The surface of the exosome complex component Rrp4 from Methanosphaera stadtmanae poses a mixed chemical problem. Charged and polar groups lie among aromatic and aliphatic side chains, so a binder must cover the nonpolar parts while compensating for the water it strips from the rest. The binder here is a 119-residue nanobody. All structures and outcomes below are computed predictions, not experimental measurements.

Target sequence: MIFVENKEIVLPGSLLTDNNYKLGRGTYKENGKIYSSITGLVYFESEQIKVIPLKDTYSPNYGDLVIGRVTGSSYSSWSIDINSTYHGFLPTTELYDKNEPNINNIINIKDMLLLRVANVDEINRVKLTLRSRGLGKFNQGTIIKVKQPTIHFLSEENAFLTTMIQEYTYTDVIIGKNGLIWINGLKENIERIIEIIELIEKEEPLKHNLIKHIQSMILNPK

Starting nanobody: DVQLVESGGGLVQAGGSLRLSCAASGFTSNNDKMYWGRQAPGKGREWVSGISPDGSRTAYAKSVKGRFTISRDNAKNTLYLQMNNLKPEDTALYYCARREIGEPIHIYWGQGTQVTVSS

Folding the sequences together gives this model.
């Protein structure tokens, strides 16, 4: 039995379903029943149930692709701001491995990095890694901050819009699960993409007219 | 391992030409966008030129349009930048980048090659 509707607002402890779904973000299972662990919008996507938080606060999960800023260093690790209340750190042993040939492998304070969450321990420390393909320091581009529903809209609900943006404007867009988006390309196209994303963040994400309007903005620049 | 290695930089007089190469290795697919960026002394990084995976679509910054030509040879996994009519303001560290398409999304950066244009 399903006890909530798709995109319904739920609270921590809300009973979602007693059906057998794969557990996604913001859910947990207890005694054969699936509950929300956070306040957010519930989504039923294929065979998975998840909750996307309403608040601007990012909650790290294993495997998340995140954009982080280096805030400090020590002998054993770098401190990384991952746009979360949780502390992020990058072990110094991450520098010499598969990313050694990449430009600017040297990490400095204020550098912006593309990272993955390798572990979140029980006291909310977040271990980050550079050991996957293509992770590392950003050399150029613009980073913007958006709310969690906007991340879900662009990366999961309407991933085709992000693809369309990149194709028609000759830009690269990387969406961090932590609410940061990296945009790289011609300056005027970056500005146009920021306007599109701001519109998405401002509007309700379900209107059919919104998607057609966004497509028009991509195809017909000002 | 995945690697991007630039070559072809050097010292050249104004009005001259250079051809930069970026050799890519360790990639399993040719379905990636590639581009050139540069960083001049004391200035910020600048996006220079980009090319689609099949080479059919290109884009250029206004400062180089008509003088620079980006191309790629997917059989050799190599990106090129033909730079003609070079000016002293083109002096910079030039680097290539490769955007791997798919999940998860990855970007790779080269180390760069120095181009110096004397007046």
């Amino acid at each position: 039995m399903i006890f909530v509707e798709n995109k319904e607002i739920v609270l921590p402890g809300s009973l979602l379903t007693d059906n057998n779904y794969k557990l996604g973000r913001g859910t947990y299972k207890e005694n054969g029943k699936i509950y929300s662990s956070i306040t957010g919008l519930v989504y039923f996507e294929s065979e998975q149930i998840k909750v996307i938080p309403l608040k601007d606060t990012y909650s790290p999960n294993y495997g998340d692709l995140v954009i982080g800023r280096v805030t400090g260093s020590s002998y054993s690790s770098w401190s990384i701001d991952i746009n979360s209340t949780y502390h992020g750190f990058l072990p110094t042993t991450e520098l010499y491995d598969k990313n050694e040939p990449n430009i600017n492998n040297i990490i400095n304070i204020k550098d912006m990095l593309l990272l993955r969450v390798a572990n979140v321990d029980e006291i909310n420390r977040v271990k980050l890694t550079l050991r996957s393909r293509g992770l590392g320091k950003f050399n150029q581009g613009t980073i913007i901050k958006v709310k969690q529903p906007t991340i879900h809209f662009l990366s999961e609900e309407n991933a085709f819009l992000t693809t369309m943006i990149q194709e028609y404007t000759y830009t690269d867009v990387i969406i961090g699960k932590n609410g940061l988006i990296w945009i790289n390309g011609l300056k005027e196209n970056i500005e146009r993409i920021i306007e599109i994303i701001e519109l998405i963040e401002k509007e309700e994400p379900l209107k059919h007219n919104l998607i057609k309007h966004i497509q028009s903005m991509i195809l017909n620049p000002k | 391992d995945v690697q991007l290695v630039e070559s072809g930089g050097g010292l050249v007089q104004a009005g001259g030409s250079l051809r930069l190469s970026c050799a890519a290795s360790g990639f399993t697919s040719n379905n990636d966008k590639m581009y050139w960026g540069r960083q001049a002394p004391g200035k910020g990084r600048e996006w220079v030129s980009g090319i689609s995976p099949d080479g059919s679509r290109t884009a250029y910054a206004k400062s180089v349009k008509g003088r620079f030509t980006i191309s790629r040879d997917n059989a050799k996994n190599t990106l090129y930048l033909q730079m003609n009519n070079l000016k002293p303001e083109d002096t910079a560290l030039y680097y290539c980048a490769r955007r791997e398409i798919g999940e998860p999304i990855h970007i790779y950066w080269g180390q760069g090659t120095q181009v110096t244009v004397s007046s």

Residues are numbered sequentially along each chain, not by an antibody scheme. Every replacement is made in the nanobody, and each round is compared with the baseline, the best design up to that point.

Round 1 changes Ser52 to Phe in CDR2. The starting design has no reliable placement on the target, so the serine has no assignable contacts. The replacement leaves predicted affinity about the same. The placement stays uncertain, and Ser52 is kept.

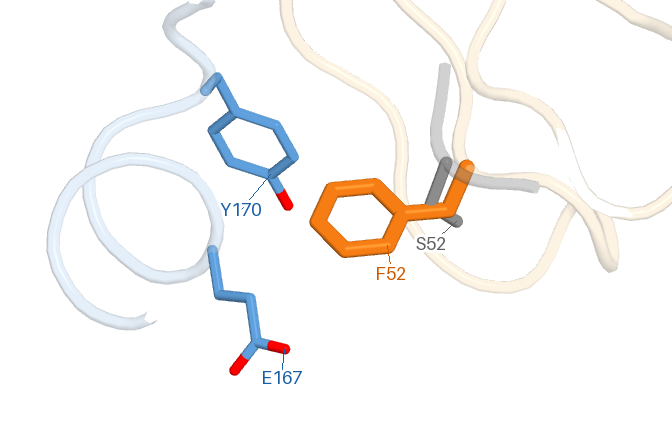
Binder Ser52 to Phe, with the old side chain gray, the new one orange, and target Glu167 and Tyr170 blue. Here and below, any dashes link polar atoms that lie close in one sampled model; the text follows the consensus of the predictions, so the two can differ.

Round 2 combines Met34 to Thr in CDR1 with Glu103 to Gln in CDR3, again without known contacts. The computed change in binding is probably a decrease. No dependable complex emerges to explain it, and neither replacement is retained.

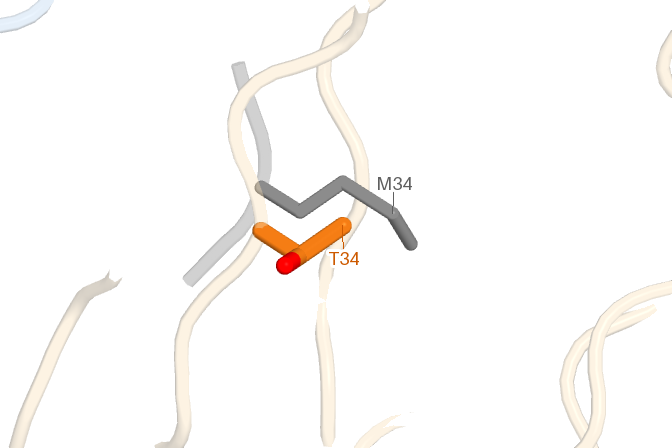
Binder Met34 to Thr, with no target residue near enough to draw.

Round 3 changes Glu100 to Gly and Ile105 to Pro, both in CDR3 and both without defined partners. When the pair is applied, binding is predicted to strengthen, and this becomes the baseline. The nanobody now takes a defined position, with Pro105 against target Ile174 and Gly100 making no persistent contact. Glycine's flexibility, proline's rigidity or the loss of a charge may help the loop fit, but their contributions cannot be separated.

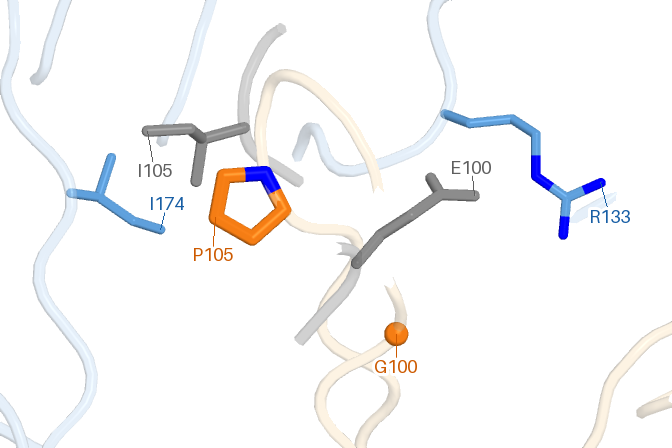
Binder Glu100 to Gly and Ile105 to Pro, with target Arg133 and Ile174.

Round 4 changes Gly50 to Gln in CDR2, where the glycine grazes target Tyr170. The replacement decreases predicted affinity, and Gly50 stays. The variant cannot be placed reliably, which suggests too little room for a long side chain beside the tyrosine.

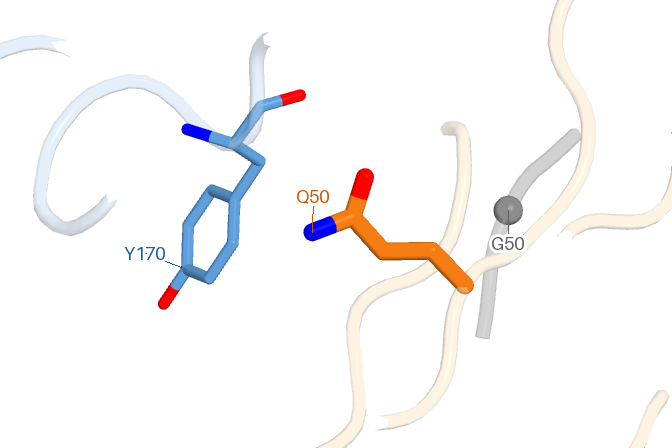
Binder Gly50 to Gln, with target Tyr170.

Round 5 changes Pro105 to Phe and His106 to Phe in CDR3. The proline rests on target Ile174, and the histidine on target Arg133 and Gly134. The computed result is a large decrease in binding, so the baseline stands. The complex loses its defined arrangement, perhaps through crowding or an altered loop shape, though neither replacement can be blamed alone.

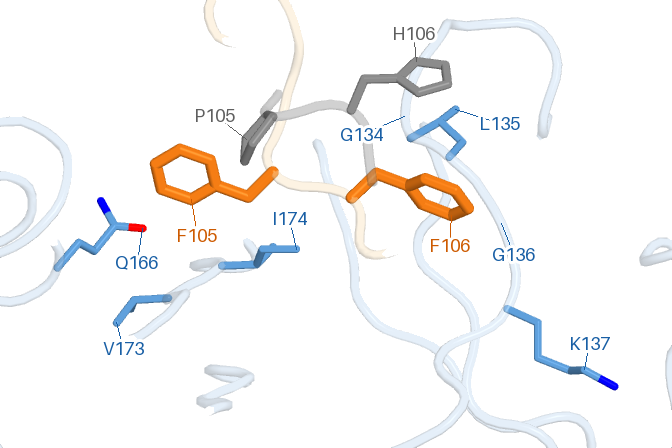
Binder Pro105 to Phe and His106 to Phe, with target residues including Gly134, Lys137, Gln166 and Ile174.

Round 6 changes only His106 to Tyr, at the contact with target Arg133 and Gly134. With this replacement, binding is expected to strengthen, and it is carried forward. Tyr106 lies against target Gly134, while binder Tyr108 shifts its hydrogen bond from target Arg133 to the Gly134 backbone. The larger ring may seat this stretch of CDR3 better, even though binder Pro105 loses contact with target Ile174.

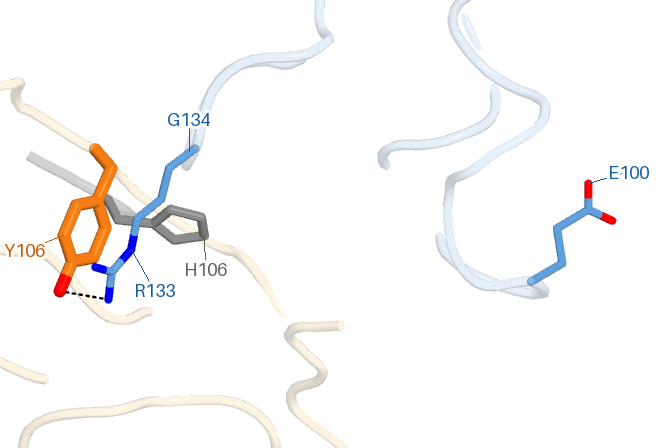
Binder His106 to Tyr, with target Glu100, Arg133 and Gly134.

Round 7 changes Ile51 to Phe at a CDR2 position with no lasting target contact. Predicted affinity is essentially unaltered, and Ile51 remains. The phenylalanine also finds no steady partner. Gains elsewhere, including binder Phe27 with target Arg133, may offset the contacts that binder Arg99 loses with target Gln166 and Ile174.

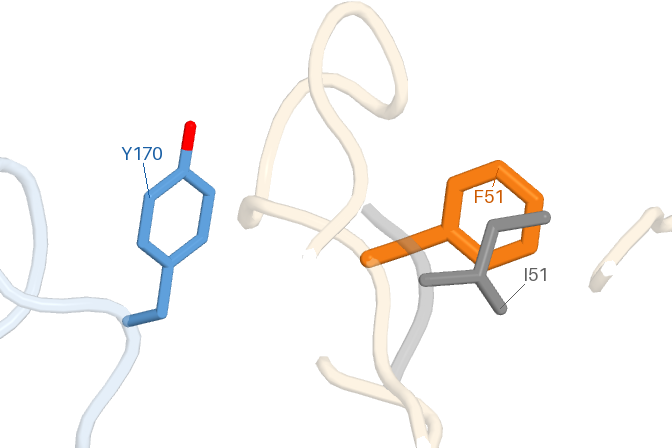
Binder Ile51 to Phe, with target Tyr170.

Round 8 changes Arg99 to Ser in CDR3. The arginine forms a salt bridge with target Asp172, lies against target Asp172 and Ile174, and hydrogen-bonds to target Gln166 and the Val173 backbone. The computed change in binding is an increase, giving a new baseline. Ser99 hydrogen-bonds to target Asp172, while binder Ile101 reaches target Gln166 and binder Pro105 regains target Ile174. The small side chain plausibly lets its neighbors settle closer, outweighing the arginine's longer list of contacts.

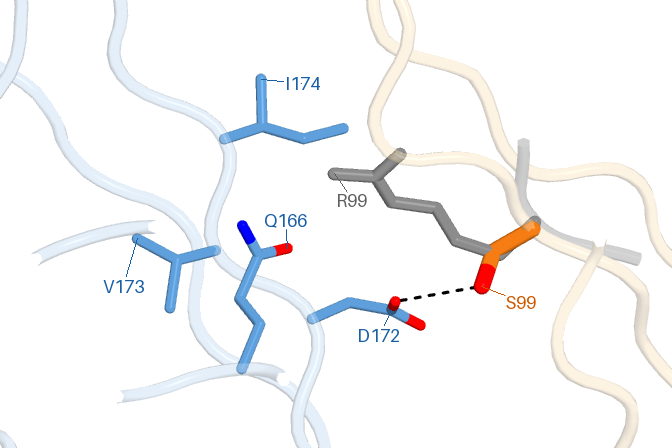
Binder Arg99 to Ser, with target Gln166, Asp172, Val173 and Ile174.

Round 9 changes Tyr108 to Gln in CDR3. The tyrosine covers target Arg133 and Gly134 and hydrogen-bonds to the latter's backbone. When the replacement is applied, binding is predicted to weaken, so Tyr108 is kept. Gln108 only brushes target Glu100 and Pro101. A flexible amide apparently cannot stand in for a broad ring tipped with a hydroxyl.

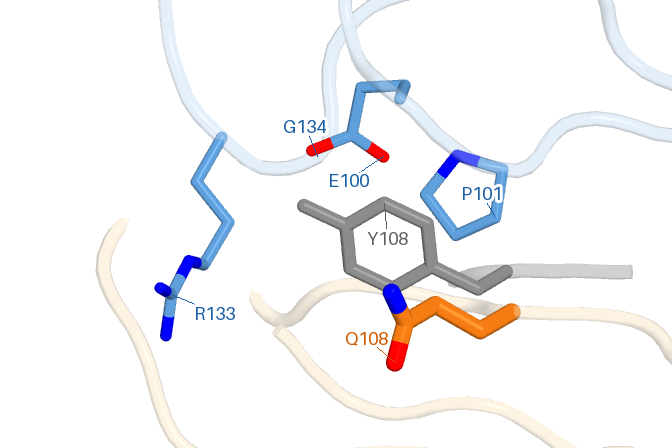
Binder Tyr108 to Gln, with target Glu100, Pro101, Arg133 and Gly134.

Round 10 changes Pro105 to Met, where the proline sits on the target strand residues Leu65 and Ile174. The replacement lowers modelled affinity and is dropped. Methionine still meets target Ile174 but exchanges target Leu65 for the charged Asp172. Proline's compact shape and backbone restraint therefore seem to matter beyond its nonpolar character.

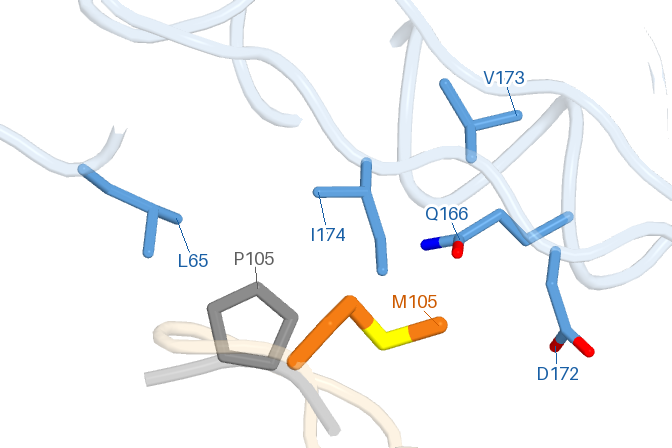
Binder Pro105 to Met, with target Leu65, Gln166, Asp172, Val173 and Ile174.

Round 11 changes Ile101 to Leu in CDR3, where the isoleucine touches the target helix at Gln166. The computed change in binding is negligible, and the baseline holds. Leucine keeps that contact, as suits a side chain of equal size. The binder's N-terminus gains contacts while its Pro105 loses them, possibly an even trade.

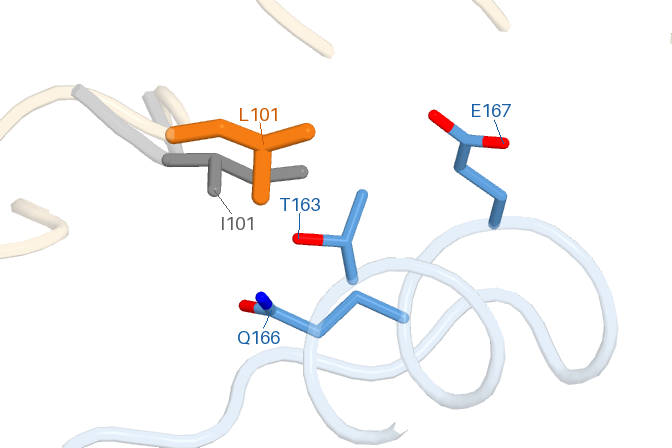
Binder Ile101 to Leu, with target Thr163, Gln166 and Glu167.

Round 12 changes Ala59 to Ile in CDR2, where the alanine touches target Tyr170. With isoleucine in place, binding is expected to strengthen, and the variant becomes the baseline. Ile59 spans target Tyr170 and Leu186, and binder Lys33 and Trp47 also close against that tyrosine. The larger branched side chain probably buries this nonpolar patch more fully.

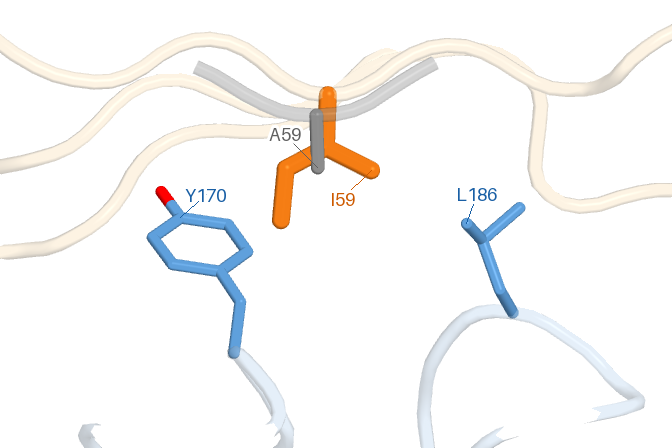
Binder Ala59 to Ile, with target Tyr170 and Leu186.

Round 13 changes Ser52 to Asn, where the serine's backbone now hydrogen-bonds to target Tyr170. The replacement makes little difference to predicted affinity and is not adopted. Asn52 has no stable partner, and binder Lys33 and Trp47 no longer press against the tyrosine. The contacts do not explain why these losses cost so little.

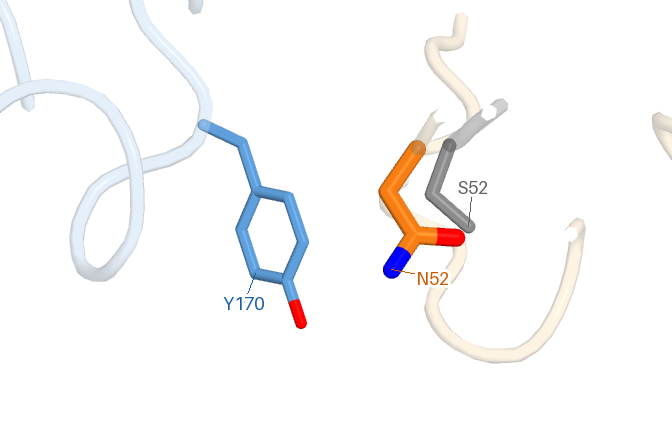
Binder Ser52 to Asn, with target Tyr170.

Round 14 changes Phe27 to Gln in CDR1, where the ring makes no consistent target contact. Computed binding shows no clear change, and Phe27 stays. Gln27 hydrogen-bonds to target Arg133 through its backbone, which requires no particular side chain. Other gains and losses appear to balance.

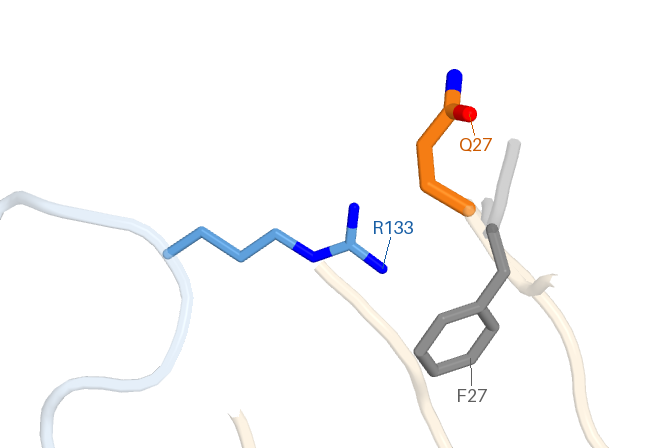
Binder Phe27 to Gln, with target Arg133.

Round 15 combines Lys33 to Arg in CDR1 with Ile59 to Ala. The lysine lies on target Tyr170, hydrogen-bonds to the target Thr171 backbone and forms a salt bridge with target Asp172, while the isoleucine covers target Tyr170 and Leu186. When both are applied, binding is predicted to persist about unchanged, and the baseline is retained. Arg33 keeps the lysine's contacts and adds a hydrogen bond to the target Gln166 backbone, whereas Ala59 falls short of target Leu186. The two effects may cancel.

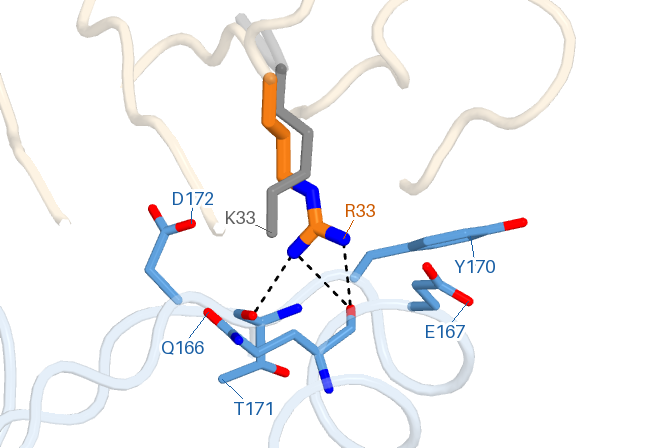
Binder Lys33 to Arg, with target Gln166, Glu167, Tyr170, Thr171 and Asp172.

Round 16 changes Lys33 to Arg alone, from the same contacts with target Tyr170, Thr171 and Asp172. The replacement slightly increases predicted affinity and is carried forward. Arg33 again adds the bond to the target Gln166 backbone, probably because its guanidinium group donates hydrogen bonds in several directions. This supports the inference that Ala59 masks a small benefit in round 15.

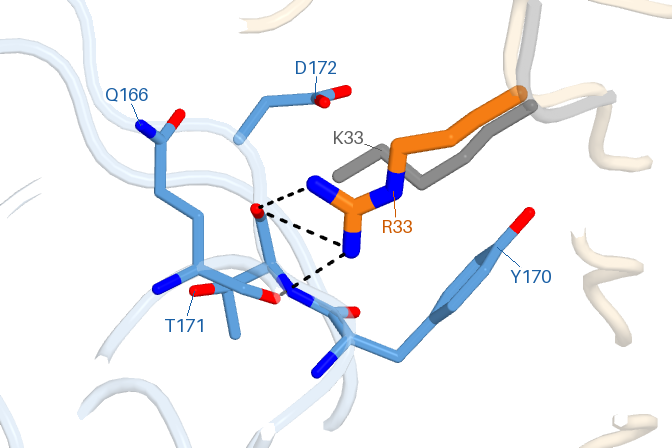
Binder Lys33 to Arg, with target Gln166, Tyr170, Thr171 and Asp172.

Round 17 repeats Ile101 to Leu, with the isoleucine now against target Gln166 and Glu167. The computed change in binding is again negligible, and Ile101 is kept. Leu101 touches target Gln166 and Asp172, and the position seems to accept either branching pattern.

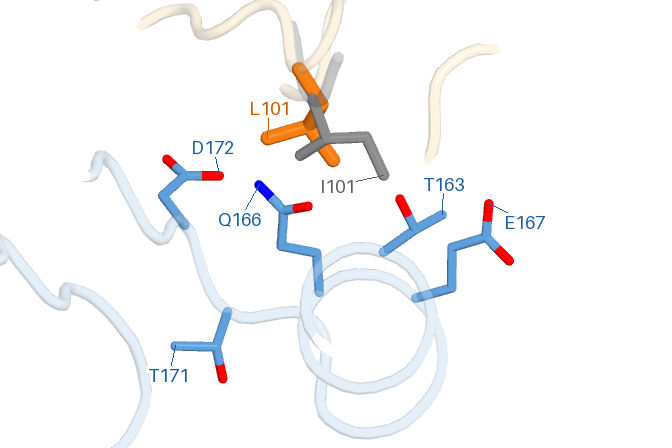
Binder Ile101 to Leu, with target Thr163, Gln166, Glu167, Thr171 and Asp172.

Round 18 changes Arg33 to Thr, where the arginine engages target Gln166, Tyr170, Thr171 and Asp172. When this replacement is applied, binding is predicted to weaken sharply, and Arg33 stays. The variant has no reliable placement. Short, neutral threonine presumably lacks the reach and charge that let both lysine and arginine pair with target Asp172.

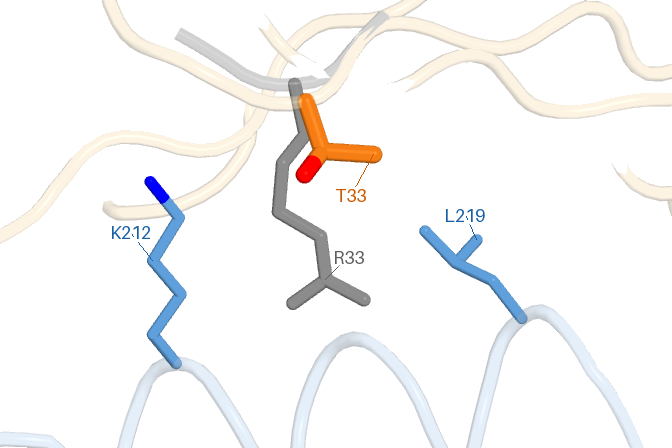
Binder Arg33 to Thr, with the old binder laid onto the new pose and target Lys212 and Leu219 drawn.

The best design overall is that of round 16, which carries Lys33 to Arg, Ala59 to Ile, Arg99 to Ser, Glu100 to Gly, Ile105 to Pro and His106 to Tyr. Its predicted binding is far better than that of the start, and its interface is modelled with confidence.

Final nanobody: DVQLVESGGGLVQAGGSLRLSCAASGFTSNNDRMYWGRQAPGKGREWVSGISPDGSRTIYAKSVKGRFTISRDNAKNTLYLQMNNLKPEDTALYYCARSGIGEPPYIYWGQGTQVTVSS

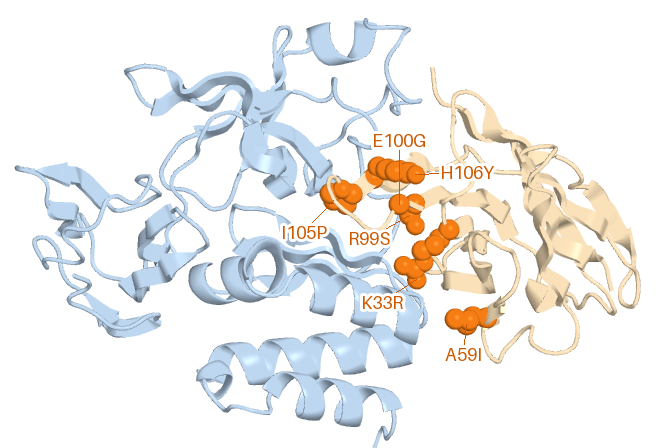
The final complex, with the target pale blue, the binder pale orange and side chains that differ from the start as orange spheres.

The predictions favor a binder organized around target Tyr170 and Asp172. The aspartate is best served by a long positive side chain at binder position 33, with arginine slightly ahead of lysine, and by a small hydrogen-bonding serine at 99. Target Tyr170 and Leu186 favor nonpolar cover from binder Ile59, alongside framework Trp47. In CDR3, the preferred arrangement has Pro105, introduced together with Gly100, on target Leu65 and Ile174, and tyrosines at binder positions 106 and 108 against target Arg133 and Gly134. Binder position 101 takes isoleucine or leucine. Framework Arg45, Tyr95 and Trp109 add contacts around target Gln140, although no round tests them, and the replacements tried at binder positions 27, 51 and 52 matter little. The predictions disfavor a short neutral residue at binder position 33, added bulk such as glutamine at 50, arginine at 99, and the loss of either the proline at 105 or the aromatic ring at 108.